The target was a UspA domain-containing protein from Pentapetalae: MEQGRGSEKKKVMVAIDDSESSHYTLEWFLDKLRDSIADSDVIIFTAQPNSDLGYLYASTFGTAPADLVASIQENKKKIALILLDKAKDICARHGVDVEIMTEIGDPKEAICEAVEKLNVQLLVLGSHDRGPVQRAFLGSVSNYCVHNAKCPVLVVKKPAV

The starting binder was a nanobody (VHH), numbered sequentially along its chain: QVQLQESGGGLVQPGGSLRLSCAASGFTFSDYIESWVRQAPGEGREWVSFIIPSVGLTYYADSVKGRFTIARDNVKNTLYLLMDSLKSDDTAVYYCAKHVVVGRHRVIDYWGQGTQVTVSS

Computed backbone of the complex, before any changes:
Amino acid sequence: MEQGRGSEKKKVMVAIDDSESSHYTLEWFLDKLRDSIADSDVIIFTAQPNSDLGYLYASTFGTAPADLVASIQENKKKIALILLDKAKDICARHGVDVEIMTEIGDPKEAICEAVEKLNVQLLVLGSHDRGPVQRAFLGSVSNYCVHNAKCPVLVVKKPAV
Amino acid sequence: QVQLQESGGGLVQPGGSLRLSCAASGFTFSDYIESWVRQAPGEGREWVSFIIPSVGLTYYADSVKGRFTIARDNVKNTLYLLMDSLKSDDTAVYYCAKHVVVGRHRVIDYWGQGTQVTVSS
Repeated sequence: MEQGRGSEKKKVMVAIDDSESSHYTLEWFLDKLRDSIADSDVIIFTAQPNSDLGYLYASTFGTAPADLVASIQENKKKIALILLDKAKDICARHGVDVEIMTEIGDPKEAICEAVEKLNVQLLVLGSHDRGPVQRAFLGSVSNYCVHNAKCPVLVVKKPAV
Repeated sequence: QVQLQESGGGLVQPGGSLRLSCAASGFTFSDYIESWVRQAPGEGREWVSFIIPSVGLTYYADSVKGRFTIARDNVKNTLYLLMDSLKSDDTAVYYCAKHVVVGRHRVIDYWGQGTQVTVSS
């Protein structure tokens, strides 16, 4: 075995959204994998999904003003940062210091791009759950990432009742 | 099933005020636009005002800017249009509407039955 890995710290990414499945996944990760990640850089990631509001405005009222488009994106960023700050606090309560990261885009594509760009060595994300309508693609995100991510993928399933 | 019900219309003298309400039931979308639209006799529909609840932005037609205010009560799920300094040109049936995108590109509009506003001396 001639390939060395000792000079680069391993990266583990936990991808989350505002669902109960993501909260369960983060808690499970911190509880069950803590010792396994002790020497790893942990990144908590969420996407800022594109909103249909710009399209809806254009279809209903005509051309969307530039300030509306900017406000929609700023709101998405604000929501993402609030979510990531809460996740960082949860990690800190378990004694885990993490980096937070967010990117604009379709969640399934943004996650896979981040994994590749950052050379992530393990991607952790939750399984599908019955979330809000704008989160209807959560199951499709895990399925897409299992097929397309350039690293091992761990899908955490919330126990059924 | 989504149902919208307007109220608060009536007869008022020029310079007067009215408050329109739109109560909604059965609506569960989180990404949507709400609007007030009016239609004067013999004319097409005219957008009066709209609100985008997720970002809190409001917009007004030039003809009503400074005189009308759109607002909502999130607890009661009720949309309002506060109309001040009413003019005869404001006479119309006023409708509330909610607008959503479903699937990839399908816009669905939900409309109320309308409430009549008449401004005459």

All structures and binding effects described here were computed, and none was measured.

## Mutant 1: D31W, V101Y

With D31W in CDR1 and V101Y in CDR3, predicted affinity was lower than for the starting design, which remained the baseline. Binder D31 had hydrogen-bonded to target S51 and rested against L53, while binder V101 had contacted target D52, Y55 and L56. The mutant could not be placed reliably, so it is only an inference that the aromatic rings were too bulky.

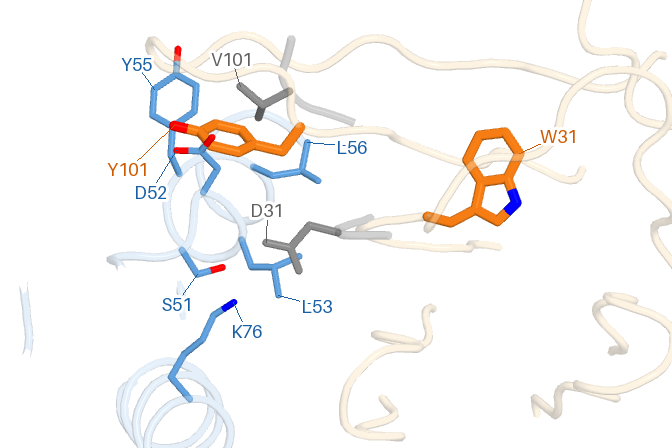
V101Y and D31W, overlaid on the baseline pose near target S51, D52, Y55 and L56, with old side chains gray, new ones orange and target residues blue. Here and below, any dashes link polar atoms that lie close in one sampled model; the text goes by what most predictions agree on, which may be fewer bonds.

## Mutant 2: Y32S, I33L

The CDR1 pair Y32S and I33L was computed to be unfavorable. Binder Y32 had only grazed target L53 and L56, but I33 had lain against the target's hydrophobic L56, Y57 and F61. Leucine keeps that chemistry while moving the side chain's branch point, so shape may have mattered, although no dependable pose emerged.

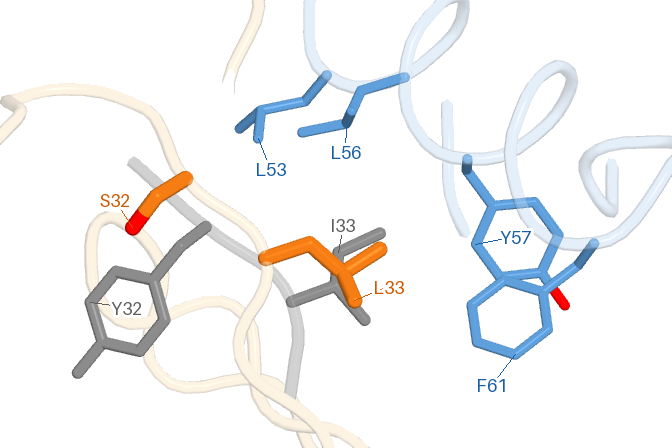
I33L and Y32S beside target L53, L56, Y57 and F61.

## Mutant 3: F50T, I52R, Y59N, V101L

Combining F50T, I52R and Y59N in CDR2 with V101L lowered predicted affinity. In the baseline, binder F50 met target Y57 and F61, I52 met target L53, and Y59 brushed target D67 and L68. Polar or charged replacements plausibly suited this mostly nonpolar surface poorly, but their positions were uncertain and no single substitution could be blamed.

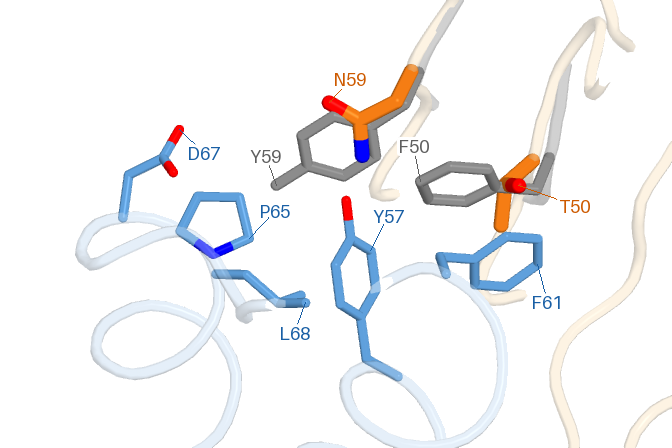
Y59N and F50T, superimposed on the baseline pose near target Y57, F61, D67 and L68.

## Mutant 4: D31E, G56L

D31E in CDR1 and G56L in CDR2 gave higher predicted affinity, and both entered the baseline. Longer than aspartate by one methylene, binder E31 kept the hydrogen bond to target S51, added another to the backbone of D52 and formed a salt bridge with K76. The binder's new L56 lightly touched target N75, where glycine had made no lasting contact, and binder V55 gained contact with target L53. Glutamate's reach seemed the likelier explanation, though neither substitution was tested alone.

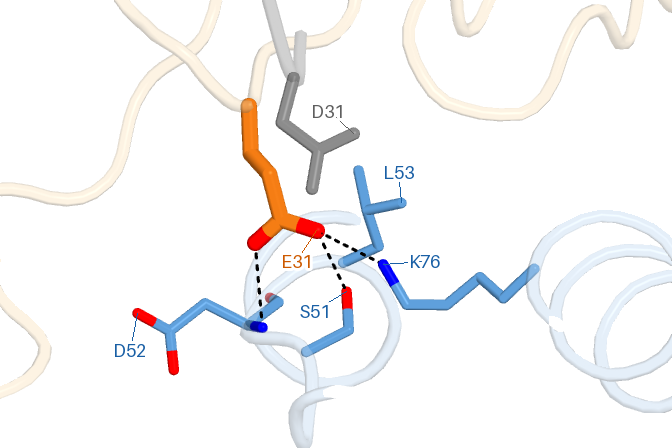
D31E with target S51, D52, L53 and K76.

## Mutant 5: I33V, F50R

For I33V with F50R, predicted affinity was much lower than for the new baseline. Both original binder residues had leaned on the rings of target Y57 and F61. No reliable pose was found, but shortening one side chain and charging the other probably weakened this hydrophobic cluster, since burying an unpaired charge is costly.

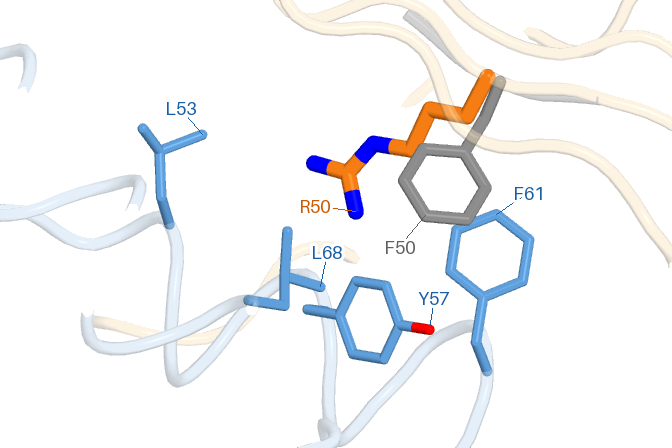
F50R, overlaid on the baseline pose among target L53, Y57, F61 and L68.

## Mutant 6: L56N, V101I

The binder substitutions L56N and V101I left predicted affinity essentially unchanged and were not kept. N56 skimmed target N75 as leucine had, and I101 retained valine's contacts with target D52, Y55 and L56. Binder H105 lost a backbone hydrogen bond to target Y55, but the otherwise similar contacts fitted the neutral result.

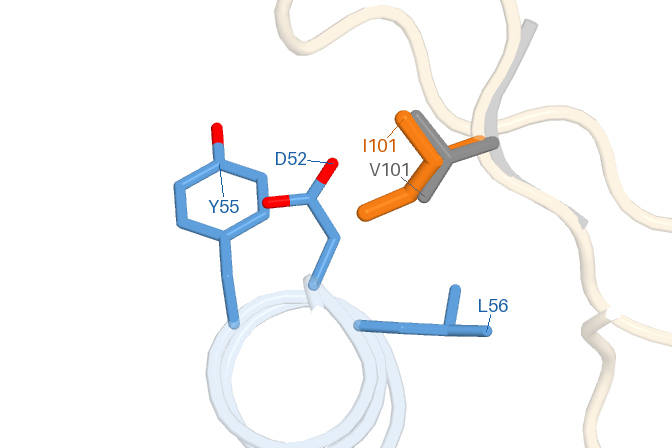
V101I against target D52, Y55 and L56.

## Mutant 7: H99S, D109L

In CDR3, H99S together with D109L was computed to be unfavorable. Binder H99 had pressed against target T60, which binder D109 only just reached. Serine may have been too short to preserve that contact, though the mutant's placement was too uncertain to tell.

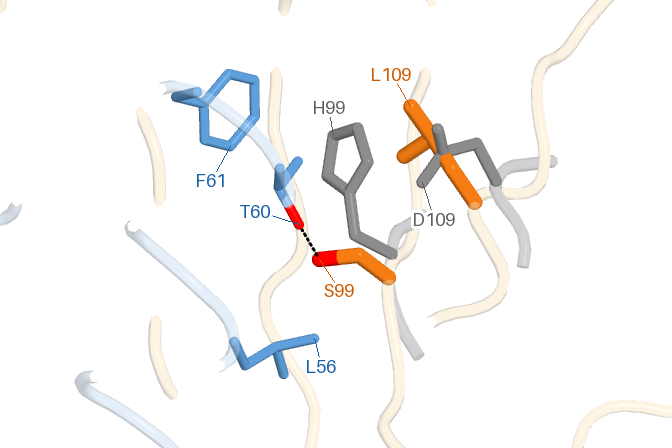
H99S and D109L near target L56, T60 and F61.

## Mutant 8: V55S, H99L, V101S, V107L

Predicted affinity was far lower with V55S, H99L, V101S and V107L. Binder V55 had nestled among target L53, I72 and K76, with a backbone hydrogen bond to N75. The three CDR3 residues had together covered target D52, Y55, L56 and T60. The serines removed nonpolar surface from two loops at once, a possible cause that could not be checked without a trustworthy pose.

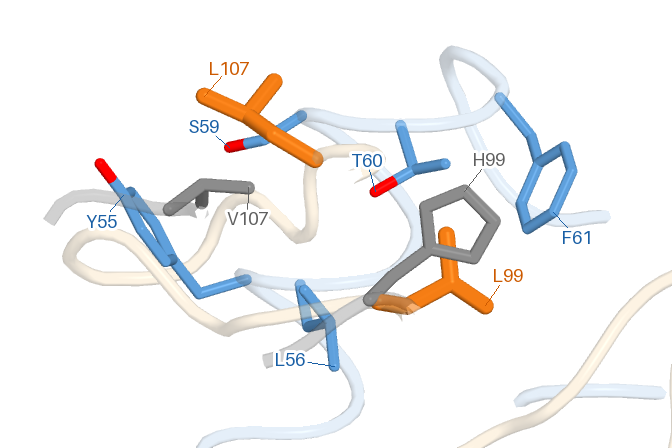
V107L and H99L, superimposed on the baseline pose near target Y55, L56 and T60.

## Mutant 9: F50V, H105R

F50V with H105R was computed to be favorable, and this mutant became the baseline. Binder V50 lost phenylalanine's steady contacts with target Y57 and F61, while R105 stayed against target Y55 without histidine's backbone hydrogen bond. Elsewhere, binder L57 lost contact with target N75, but binder Y59 settled against target P65 and D67, hydrogen-bonding to the latter. The contacts of the substituted residues did not explain the gain, which may have come from this rearrangement.

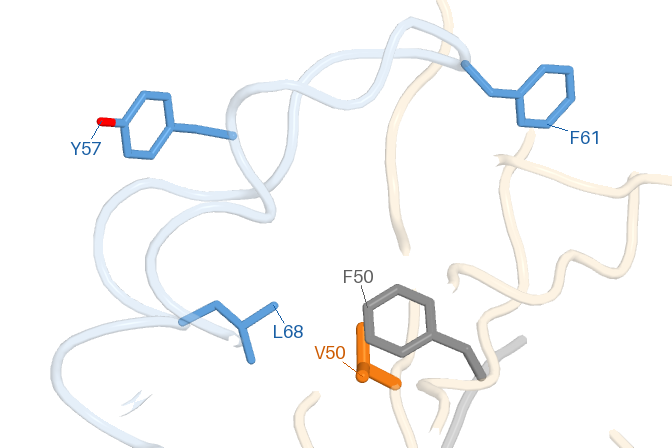
F50V with target Y57, F61 and L68.

## Mutant 10: V55A, Y59F, R105G, V107D

Together, V55A, Y59F, R105G and V107D gave much lower predicted affinity. They trimmed the side chain lying on target K76, removed the hydroxyl that probably bonded to target D67, deleted the side chain beside target Y55 and put a charge where valine had met target L56. Any of these could have hurt, and the model settled on no clear binding mode.

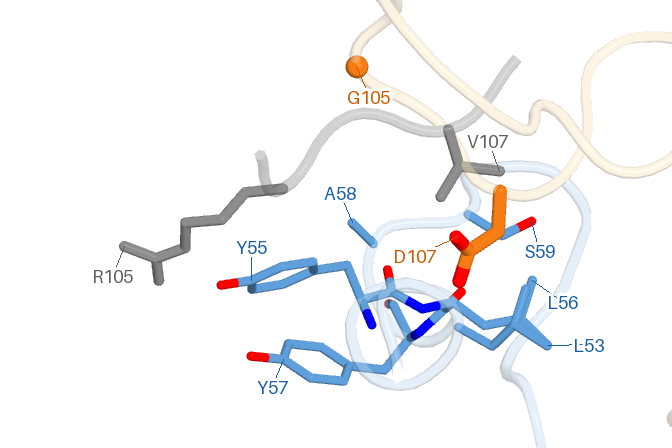
V107D and R105G, overlaid on the baseline pose near target Y55, L56 and S59.

## Mutant 11: I33F, V55D

The pairing of I33F and V55D was computed to be strongly unfavorable. Binder I33 had contacted target L56, and V55 had lain along target K76 with a backbone hydrogen bond to N75. Aspartate might seem a natural partner for lysine, but much of lysine's side chain is hydrocarbon, which valine may have suited better. Phenylalanine could also have crowded position 33. Without a reliable pose, both ideas remained tentative.

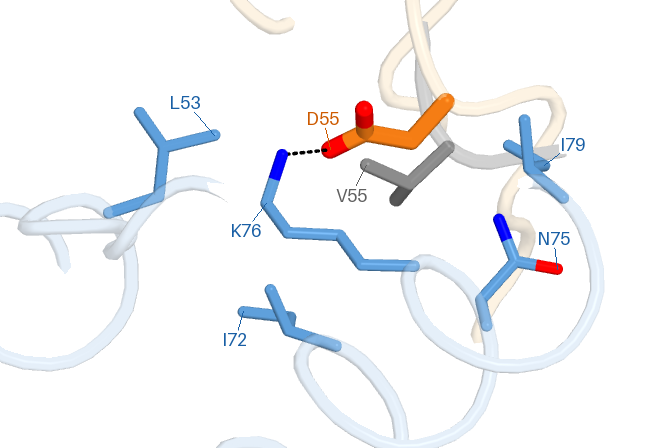
V55D among target L53, I72, N75, K76 and I79.

## Mutant 12: L56I, Y59K, V107A, D109I

Predicted affinity was about the same after the binder substitutions L56I, Y59K, V107A and D109I, so the baseline stood. K59 kept contact with target P65, formed a salt bridge with D67 and hydrogen-bonded to S71. Binder I56 gained a backbone hydrogen bond to target N75, I109 rested on target T60, and binder S35 and H99 reached target Y57. However, A107 scarcely reached target L56, binder I33 and H99 lost it, and I52 lost target L53. The gains apparently offset this lost hydrophobic packing.

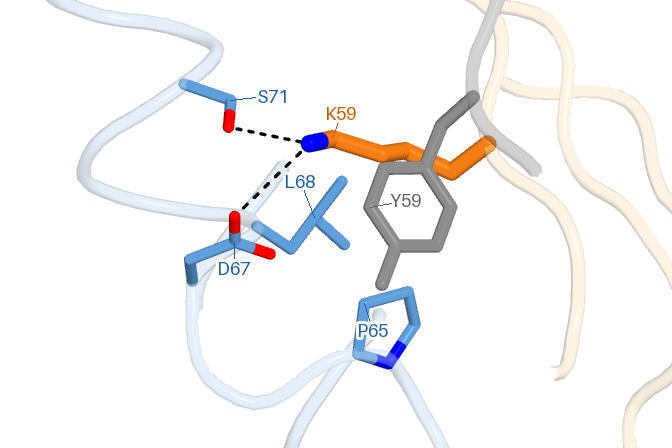
Y59K with target P65, D67, L68 and S71.

## Mutant 13: V55S, R105F

Introducing V55S and R105F sharply lowered predicted affinity. Binder V55 had engaged target N75 and K76, and R105 had rested on target Y55; the new contacts could not be established. Every mutant that replaced V55 had fared much worse, suggesting that its nonpolar bulk mattered, although other substitutions always accompanied the change.

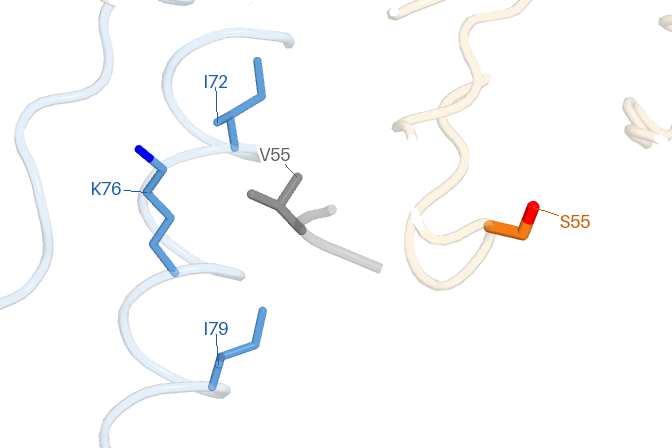
V55S, superimposed on the baseline pose beside target I72, K76 and I79.

## Mutant 14: S30G, P53E, T58K, V101L

With S30G, P53E, T58K and V101L, predicted affinity was higher, and all four were carried forward. Binder positions 30, 53 and 58 made no persistent target contact before or after. L101 reached target L56 in addition to D52 and Y55, valine's partners in the preceding baseline. Meanwhile, binder Y59 lost target D67, H99 lost target L56, and E31 came close to the like charge of target D52. Leucine's reach may have helped, but it had also appeared in the unfavorable mutant 3, and these mixed changes did not fully explain the gain.

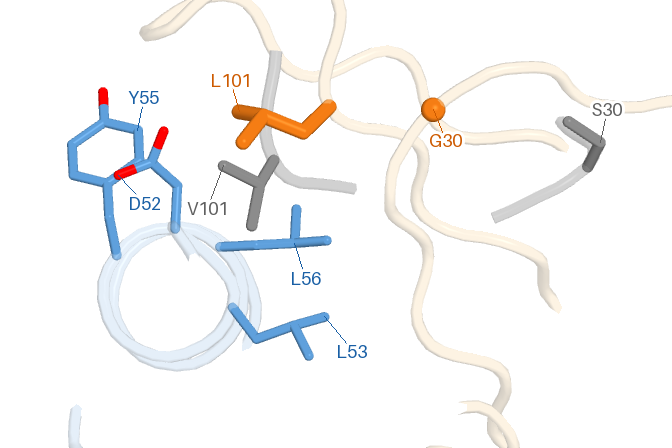
V101L and S30G with target D52, L53, Y55 and L56.

## Mutant 15: S54F, L57V

The CDR2 substitutions S54F and L57V were computed to be highly unfavorable and were discarded. Binder S54 had merely brushed target L53 and I79, whereas F54 lay against target N75 and I79. Binder L57 had sat on target S71 and I72, but the shorter valine only grazed L68 and S71. Binder I52 and V55 gained contacts, while E31, I33 and V50 lost packing against target S51, L53 and Y57, respectively. The pair seemed to shift the binder, making new contacts at the expense of more useful ones.

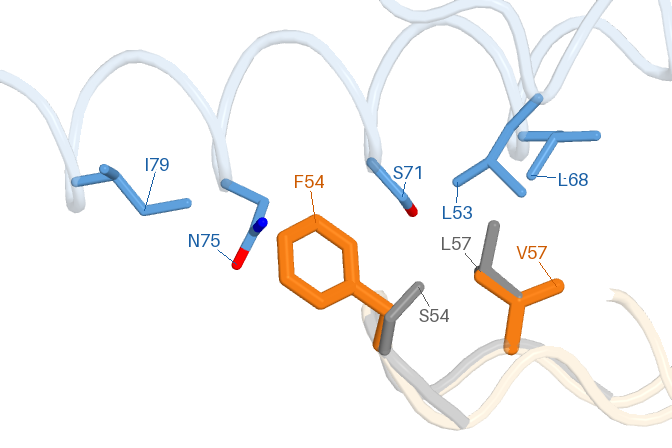
L57V and S54F, with the baseline binder overlaid on the mutant's pose, near target L68, S71, N75 and I79.

## The resulting design

Mutant 14 was the best overall, with far higher predicted affinity than the start and an interface modelled with moderate confidence. It carried S30G, D31E, F50V, P53E, G56L, T58K, V101L and H105R.

Its sequence was: QVQLQESGGGLVQPGGSLRLSCAASGFTFGEYIESWVRQAPGEGREWVSVIIESVLLKYYADSVKGRFTIARDNVKNTLYLLMDSLKSDDTAVYYCAKHVLVGRRRVIDYWGQGTQVTVSS

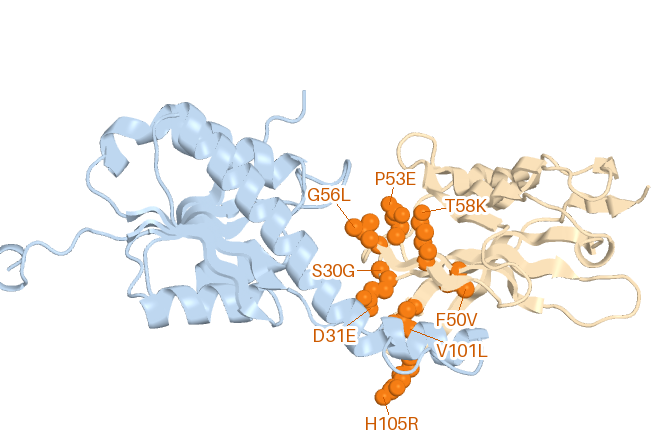
The whole final complex, with the target pale blue, the binder pale orange and side chains that differ from the start as orange spheres.

## What the predictions favored

The predictions favored nonpolar cover for the target's helical L53, Y55, L56, Y57 and F61. The binder supplied this mainly through medium-sized aliphatic side chains (I33, V50, I52, L101 and V107), helped by framework W47, with H99 on target T60 and R105 on target Y55. In CDR2, V55, L56 and L57 covered the target's helical stretch from S71 to I79, and Y59 met target Y57, P65 and L68.

Charge suited specific sites: glutamate at binder position 31 hydrogen-bonded to target S51 and the D52 backbone, binder R104 formed a salt bridge with target D52, and lysine at binder position 59 was tolerated near target D67.

Because substitutions always came in groups, the cautions are inferences. The predictions argued against replacing binder I33, V55 or H99, putting polar or charged side chains at positions 50, 52, 101 or 107, and combining a bulky residue at 54 with a shorter one at 57.